# Mutational Analysis of an Antibody Fv Designed Against a TetR Family Regulator

The target was a TetR family transcriptional regulator from Pseudomonadota, with the sequence: MQRVALQDKRENLQQALLRVIARDGIEQATVRNIAAEANINPAAISYAFAGKDELMMSLHLALQADVHDVITQAVKACSTIEEAIAKMAKAYFEHTVRDPDRQRAHMELTLSALARVESREIAKMQYEGYIKQLVDAVSQLDDGCISKADITAIARLGLAIMDGVIIQYLSTHNLSACKKTLNLGIALLVNHCKLLKEQ

The binding site lay in its N-terminal region, spanning the first helix and the short helices and loops that follow. The starting binder was an antibody Fv: VH: QVQLVQSGAEVKKPGASVKVSCKASGYDFGWYLLNWVRQAPGQGLEWMGWIIPGEGETDYAQKVQGRVTMTADTSTSTAYMDLRSLRSDDTAVYYCARPGALSGGVFESVWGQGTTVTVSS VL: DIVMTQTPLSLSVTPGQPASISCKSSQSLSLGKNNIYLYWYLQKPGQPPQLLIYEASNRASGVPDRFSGSGSGTDFTLKISRVEAEDVGIYYCMQDLHFPSTFGQGTKVEIK

Computed backbone of the complex, before any changes:
């Protein structure tokens, strides 16, 4: 009972923080604004979290887990590397388009983590985690035709392309242009995989 | 090892001001809201207001609105409550209190030792 | 402001006998299914208040098991199964869900 009550408090505050950042930006994530969004007395925020950094980290990890789930579902029925690259990239882009303010909030959390010594490691672990997931997905479909180093390079490049397409979409809202850029990026990655297999 | 240590007792005349300090240790002073609560002799606990030290935000009870200022110095982890235009019915013990928090499986609510303020002619 | 009403305001108890204190709030102190923002404090003479019970029913660290809390919504009870001399003081309920935080009037517990 005590564990369930604490978990509910933490989840309520996480979602309140996300709504504040997504609506108003991370600079507005004050104790007062978070508490108002959560419909609690500001005095009660500390019942669940010992510091603002712990609350921010908790939300950041939850958003990272959502991205991992999107990627996992996208590759579930894929039989080739080329199919997996395309489906992962498109699924993540659709995840962004469905809720751009949520995706912007996630990027704000990553940049905020970089700016502070006590949280910088979370941003490093985020990207290392994404790359590990991408490498594992590609390796399962490759049958040993591509070296681990080349698979890792493909994963890094794919993630760089996605970050670039996402920030351009969030900035311009030009869905057509961003889809064209995404499709070109997918084609380049797929063609590179094909060349590596022939070697 | 969370502690709140308050300044010593004060005797004031009506119309004067008093400033009570509360030095915090053992926790993230800027994150936790800090309450000020007073207790007149023989009476119950009366909430006066709060401050969020890291943000500088405050709210005050209506009874003391306009006469109280709460401030904090995060570099010294010290909060202050300044009550002006004192009346005899401001005679009370004044407490600073940190709200409860669960840390290491232990739920703690921490109060300062209290500061007696006596307002008399 | 949320009104917290305690009954009785005074109790005189023979040592070793039970005591019961009621606290009623003017609004629900529940948020969702699992969260209750009701707290019990004991103030011994000359001391600041000390936490006894958090979230209606959980004993704070070091609080003897003769103290128990119960209730939900707007109605709450503190029970002392056997009152001891060290339990003398004023008991307050407090709510921390609705701004501002508010206290009951206090219940003075004395030994006969």
């Amino acid at each position: 009972m005590q564990r369930v009550a604490l978990q509910d408090k933490r989840e309520n505050l996480q979602q309140a923080l996300l709504r504040v950042i997504a609506r108003d930006g991370i600079e507005q994530a004050t104790v007062r604004n978070i508490a108002a969004e959560a419909n609690i007395n500001p005095a009660a925020i500390s019942y669940a979290f010992a510091g603002k950094d712990e609350l921010m980290m908790s939300l950041h990890l939850a958003l990272q887990a959502d991205v991992h789930d999107v990627i996992t579902q996208a590759v579930k029925a894929c039989s080739t590397i080329e199919e997996a690259i395309a489906k992962m990239a498109k699924a993540y882009f659709e995840h962004t388009v469905r809720d751009p303010d949520r995706q912007r909030a996630h990027m704000e959390l990553t940049l905020s983590a970089l700016a502070r010594v006590e949280s910088r490691e979370i941003a490093k672990m985020q990207y290392e985690g994404y790359i590990k997931q991408l490498v594992d997905a590609v390796s399962q479909l490759d049958d040993g035709c591509i070296s681990k180093a080349d698979i890792t390079a493909i994963a890094r490049l794919g993630l760089a392309i996605m970050d670039g397409v996402i920030i351009q979409y969030l900035s311009t809202h030009n869905l057509s242009a961003c889809k064209k850029t995404l499709n070109l990026g997918i084609a380049l990655l797929v063609n590179h995989c094909k060349l590596l297999k022939e070697q | 090892q969370v502690q709140l240590v308050q300044s010593g007792a004060e005797v004031k005349k009506p119309g004067a001001s008093v400033k009570v300090s509360c030095k915090a240790s053992g926790y993230d002073f800027g994150w936790y809201l800090l309450n000020w609560v007073r207790q007149a002799p023989g009476q119950g606990l009366e909430w006066m207001g709060w401050i969020i030290p890291g943000e500088g935000e405050t709210d005050y009870a209506q009874k003391v609105q306009g006469r109280v200022t709460m401030t904090a110095d995060t570099s010294t982890s010290t909060a202050y409550m300044d009550l002006r235009s004192l009346r005899s019915d401001d005679t009370a013990v004044y407490y600073c209190a940190r709200p409860g928090a669960l840390s290491g499986g232990v739920f703690e609510s921490v109060w300062g030792q209290g500061t007696t303020v006596t307002v008399s002619s | 402001d949320i009104v917290m009403t305690q009954t009785p305001l005074s109790l005189s108890v023979t040592p070793g006998q039970p005591a019961s204190i009621s606290c009623k709030s003017s609004q629900s102190l529940s948020l969702g299914k699992n969260n209750i923002y009701l707290y019990w404090y004991l103030q011994k003479p000359g001391q600041p208040p000390q936490l006894l019970i958090y979230e209606a029913s959980n004993r704070a660290s070091g609080v003897p098991d003769r103290f128990s809390g119960s209730g939900s919504g707007t109605d709450f009870t503190l029970k002392i199964s056997r009152v001891e001399a060290e339990d003398v003081g004023i008991y307050y309920c407090m709510q921390d869900l609705h701004f501002p935080s508010t206290f009951g009037q206090g219940t003075k517990v004395e030994i006969k």

The prefixes H: and L: denote the binder's heavy and light chains, and unprefixed residues belong to the target. Numbering runs sequentially along each chain and follows no antibody scheme. All structures and binding outcomes were predictions, with no experimental measurements behind them. Each mutant was compared with the parent sequence, meaning the best design at that point.

## 1. H:Ile52Tyr/L:Glu55Tyr

H:Ile52, in CDR-H2, rested against Val31, while L:Glu55, in CDR-L2, formed a salt bridge with Lys9. With both changed to tyrosine, the binder's predicted hold on the target was far weaker, and the pair was discarded. The complex could not be modelled reliably. Crowding near Val31 and loss of the charge pair were both plausible causes, but their contributions could not be separated.

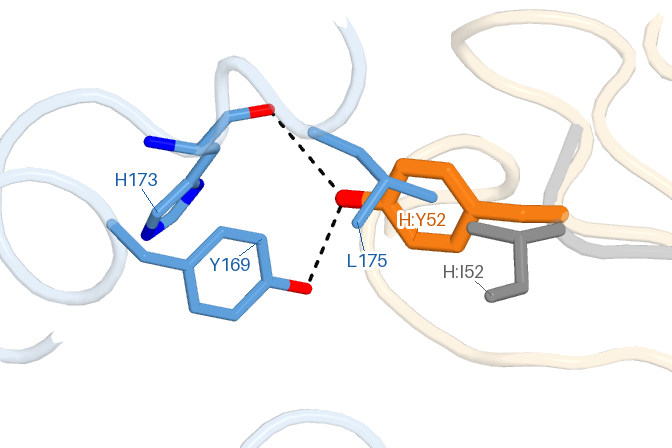
H:Ile52Tyr with the parent overlaid on the mutant's pose, showing the old side chain in gray, the new one in orange, and target residues Tyr169, His173 and Leu175 in blue. Dashes in these pictures mark polar contacts in a single prediction; the text goes by what most predictions agree on, which may be fewer bonds.

## 2. H:Ile52Phe

Here H:Ile52, the partner of Val31, was changed alone to phenylalanine. Against the parent sequence, the mutant was predicted to bind less well, so isoleucine stayed. No dependable pose emerged. Both aromatic replacements appeared in poorer mutants, suggesting that this surface suited a compact aliphatic side chain better than a ring.

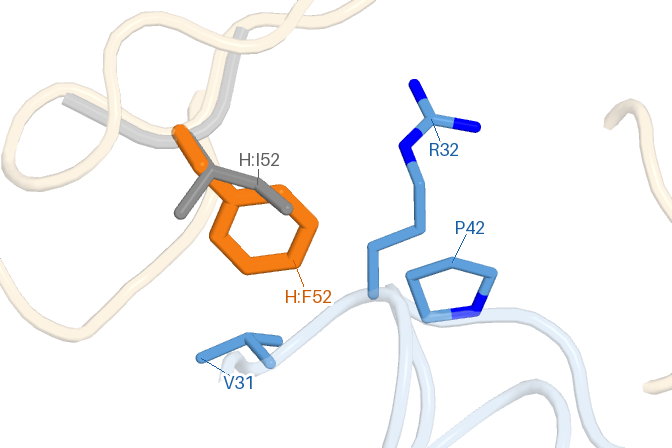
H:Ile52Phe with Val31, Arg32 and Pro42.

## 3. H:Ala101Tyr

H:Ala101, in CDR-H3, lay against Ser46. Its tyrosine mutant was predicted to be on a par with the parent sequence and was not retained. The ring contacted Phe49 and Ala50 instead, while H:Trp31 picked up Ser46. The contacts had apparently been redistributed without net benefit.

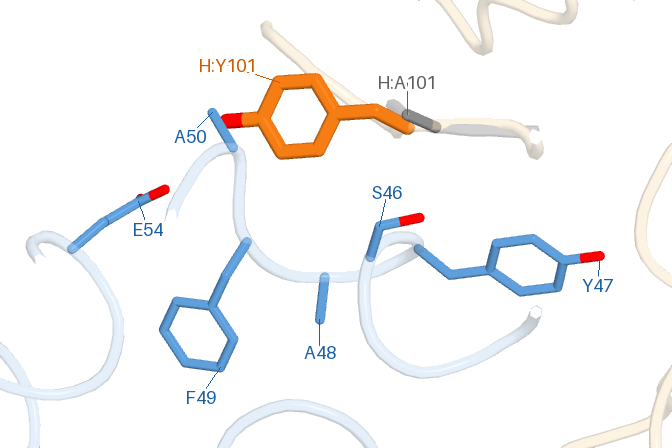
H:Ala101Tyr with Ser46, Tyr47, Phe49 and Ala50.

## 4. L:Asn35Tyr

L:Asn35, in CDR-L1, lay against Lys9 and hydrogen-bonded to it. The change to tyrosine sharply decreased the computed affinity and was rejected. The binder's placement became uncertain, so new contacts could not be assigned. A bulky ring probably could not reproduce the short amide's close approach to the lysine.

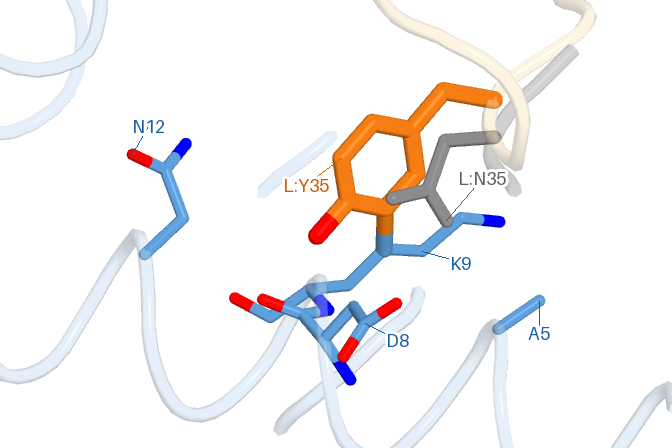
L:Asn35Tyr with Ala5, Asp8, Lys9 and Asn12.

## 5. H:Tyr32Phe

H:Tyr32, in CDR-H1, packed against Ser46 and Ala50. When phenylalanine was introduced, predicted binding improved, and the mutant became the parent sequence. The ring kept the same partners, so the contacts did not explain the gain. Removing the hydroxyl may have avoided the cost of partly burying a polar group that made no hydrogen bond to the target.

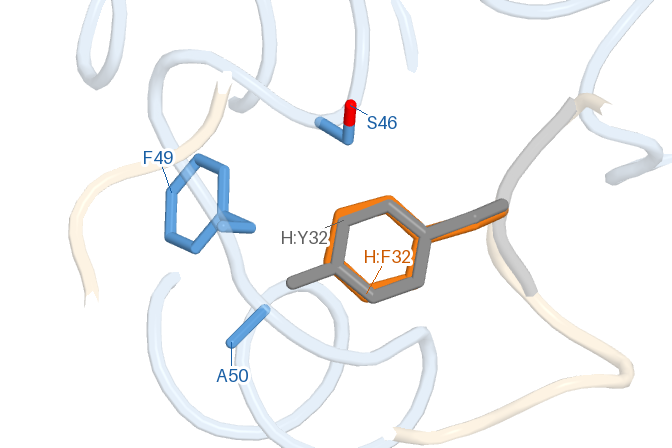
H:Tyr32Phe beside Ser46, Phe49 and Ala50.

## 6. H:Gly100Ile

The backbone of H:Gly100, in CDR-H3, hydrogen-bonded to Ser46. The modelled consequence of isoleucine was less favorable complex formation, and glycine was kept. The new side chain reached Tyr47, but the backbone bond disappeared. A β-branched residue may have restricted the loop conformation that glycine allowed, at a cost that the added packing did not repay.

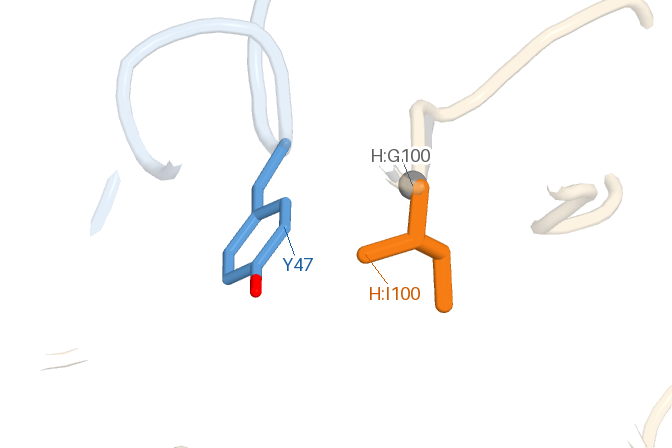
H:Gly100Ile beside Tyr47.

## 7. L:Asn35Tyr

Tyrosine again replaced L:Asn35, now in the parent carrying H:Phe32, where the asparagine still touched and hydrogen-bonded to Lys9. The binder's predicted hold was much weaker, and the mutation was dropped. Once more, no trustworthy pose was obtained. The same result in both backgrounds supported a local need for a small polar partner to Lys9.

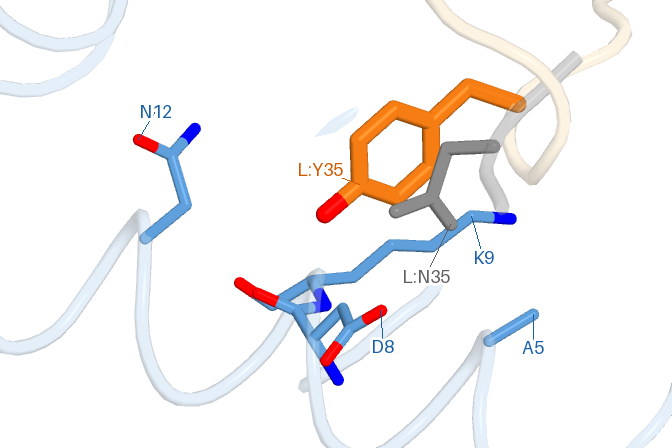
L:Asn35Tyr near Ala5, Asp8, Lys9 and Asn12.

## 8. L:Asn34Asp

L:Asn34, in CDR-L1, contacted Val4 and Ala5 and hydrogen-bonded to Asp8. Relative to the parent sequence, the aspartate mutant was computed to bind worse and was set aside. Aspartate only grazed Ala5, and the contacts of H:Trp31 with Ala50 and of L:Tyr37 with Lys9 were also lost. Exchanging an amide donor for a carboxylate probably turned the bond to Asp8 into a repulsion.

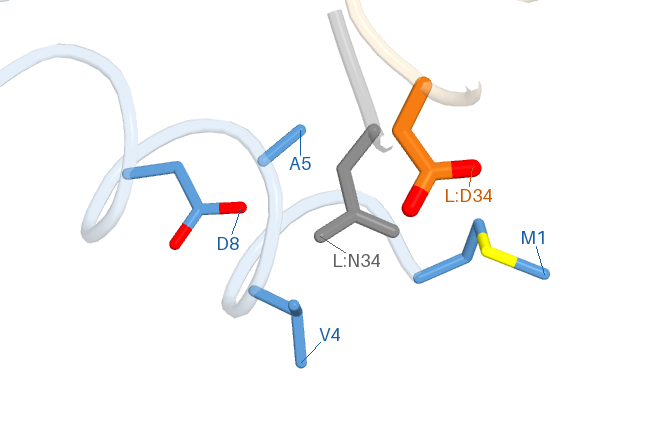
L:Asn34Asp with Met1, Val4, Ala5 and Asp8.

## 9. L:Phe99Glu

L:Phe99, in CDR-L3, rested on Asn41. The glutamate mutant was predicted to be a better binder than the parent sequence and replaced it. Glutamate contacted both Asn41 and Pro42, although Arg32 lost its hydrogen bond to the H:Thr58 backbone and its salt bridge with H:Asp59. These changes did not readily explain the improvement. A flexible, charged side chain may have suited the polar surroundings better than a ring, but it formed no salt bridge with the target.

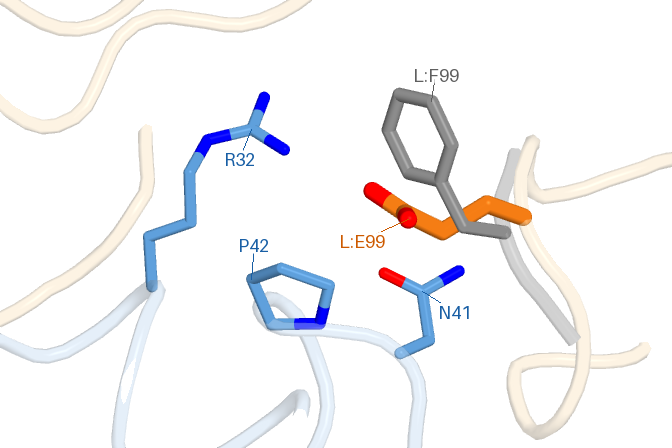
L:Phe99Glu with Arg32, Asn41 and Pro42.

## 10. L:Ser101Arg

L:Ser101, also in CDR-L3, hydrogen-bonded to Asn41. The change to arginine greatly decreased the expected affinity and was not kept. The mutant could not be placed on the target with confidence. Because Asn41 also engaged the backbones of L:Leu97 and L:His98, a long cationic side chain probably disrupted a closely fitted polar network.

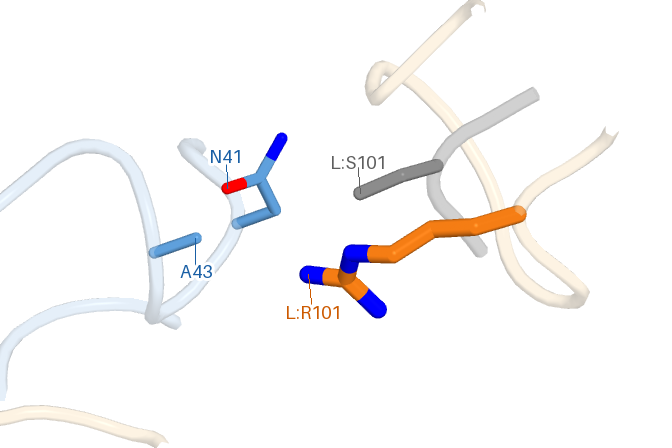
L:Ser101Arg near Asn41 and Ala43.

## 11. H:Ser103Val

H:Ser103, in CDR-H3, made no persistent contact with the target. When valine was introduced, predicted binding stayed about the same, and the parent sequence stood. Valine merely brushed Ala50, suggesting that the position was too peripheral for a small hydrophobic group to contribute.

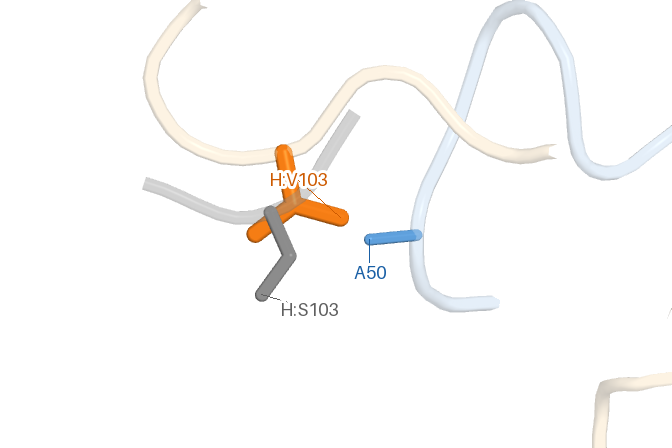
H:Ser103Val with Ala50.

## 12. H:Leu33Val/L:Tyr39Leu

H:Leu33, in CDR-H1, packed against Pro42 and Ala43, and L:Tyr39, in CDR-L1, against Tyr47. Shortening them to valine and leucine, respectively, brought a predicted gain in complex formation, and both mutations entered the parent sequence.

Valine kept both partners, whereas leucine only skimmed Tyr47. Elsewhere, H:Trp31 gained contact with Leu55 and H:Ile52 with Arg32, while L:Glu99 no longer packed against Asn41. The smaller side chains may have let the heavy chain settle more closely, although neither mutation could be credited individually.

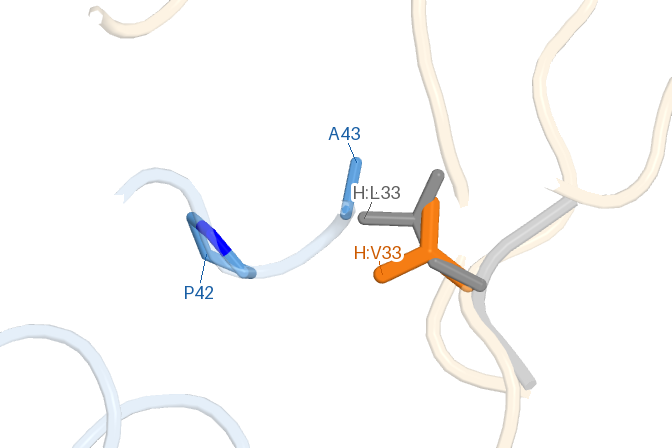
H:Leu33Val beside Pro42 and Ala43.

## 13. L:Leu31Asn

L:Leu31, in CDR-L1, made only glancing contact with Asn12, Ala38, Asn39 and Ile40. In the asparagine mutant, the binder's modelled hold was essentially unchanged, and leucine was retained. The same faint contacts persisted, so side-chain polarity appeared to matter little at this edge of the interface.

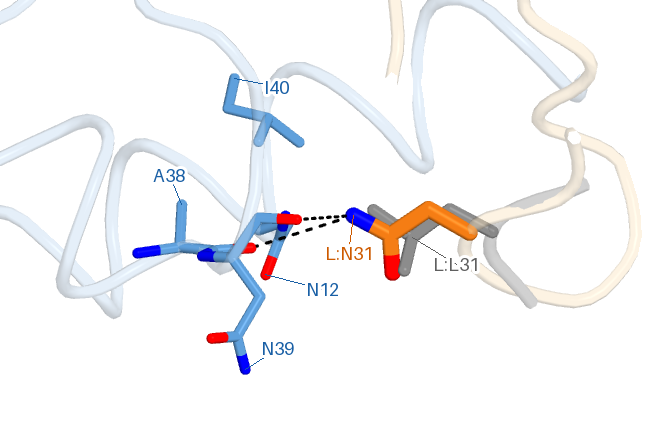
L:Leu31Asn with Asn12, Ala38, Asn39 and Ile40.

## 14. H:Asp28Met

H:Asp28, in CDR-H1, lightly touched Ala50, Gly51 and Lys52. Compared with the parent sequence, the methionine mutant was predicted to bind about equally and was not adopted. Methionine grazed only Ala50 and Gly51. The proximity of aspartate to Lys52 had probably contributed little, and the hydrophobic replacement found no substantial packing.

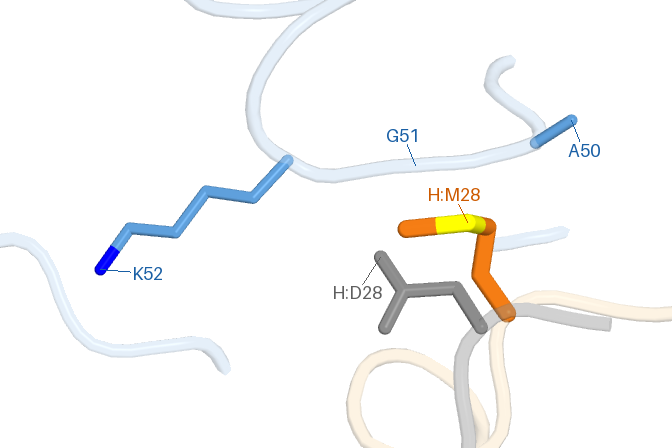
H:Asp28Met near Ala50, Gly51 and Lys52.

## 15. H:Glu57Asp/H:Ser103Val

H:Glu57, in CDR-H2, lay along Arg32 and formed a salt bridge with it, while H:Ser103 had no stable target partner. With aspartate and valine at these positions, the mutant was predicted to roughly match the parent sequence and was not carried forward. The shorter acid scarcely reached Arg32, and valine made no lasting contact. Since H:Ser103Val had been neutral in an earlier parent, the salt bridge was probably dispensable, perhaps because solvent screened it.

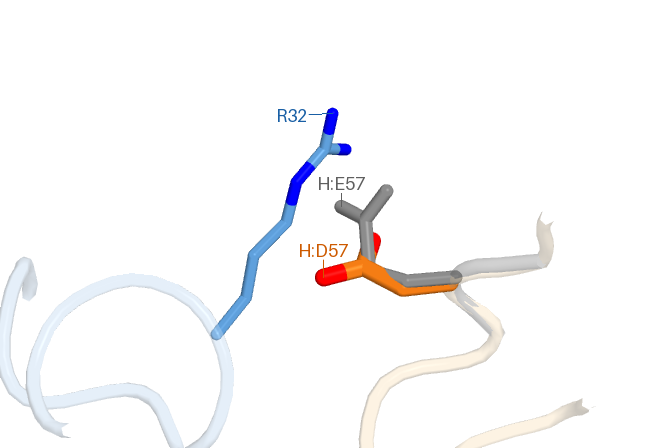
H:Glu57Asp with Arg32.

## The final design and the target's preferences

The best design was mutant 12, which had accumulated H:Tyr32Phe/H:Leu33Val/L:Tyr39Leu/L:Phe99Glu. It was predicted to bind far better than the starting Fv, and its interface was modelled with moderate confidence.

Its sequence was: VH: QVQLVQSGAEVKKPGASVKVSCKASGYDFGWFVLNWVRQAPGQGLEWMGWIIPGEGETDYAQKVQGRVTMTADTSTSTAYMDLRSLRSDDTAVYYCARPGALSGGVFESVWGQGTTVTVSS VL: DIVMTQTPLSLSVTPGQPASISCKSSQSLSLGKNNIYLLWYLQKPGQPPQLLIYEASNRASGVPDRFSGSGSGTDFTLKISRVEAEDVGIYYCMQDLHEPSTFGQGTKVEIK

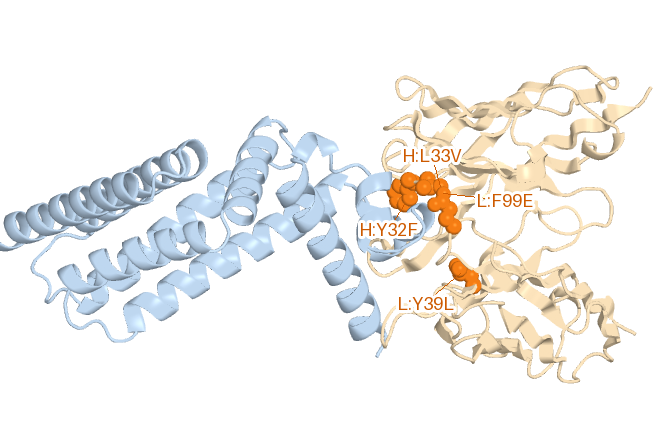
The final complex, with the target in pale blue, the binder in pale orange, and side chains differing from the start as orange spheres.

On the heavy chain, the predictions favored a largely hydrophobic surface. H:Trp31 covered Val31, Ile45, Gly51, Lys52 and Leu55 and hydrogen-bonded to the Phe49 backbone, although it was never varied. Nearby, they favored a ring without a hydroxyl at H:Phe32, a compact aliphatic group at H:Ile52, and H:Gly100 with its backbone bond to Ser46. The smaller H:Val33 and L:Leu39 were favored as a pair.

On the light chain, the predictions favored short polar side chains: L:Asn34 for Asp8, L:Asn35 for Lys9 alongside the L:Glu55 salt bridge, and L:Ser101 for Asn41. Beside Pro42, L:Glu99 was preferred to phenylalanine. Peripheral mutations offered little, and the changes to avoid were a negative charge facing Asp8 and added bulk at H:Ile52, H:Gly100, L:Asn35 or L:Ser101.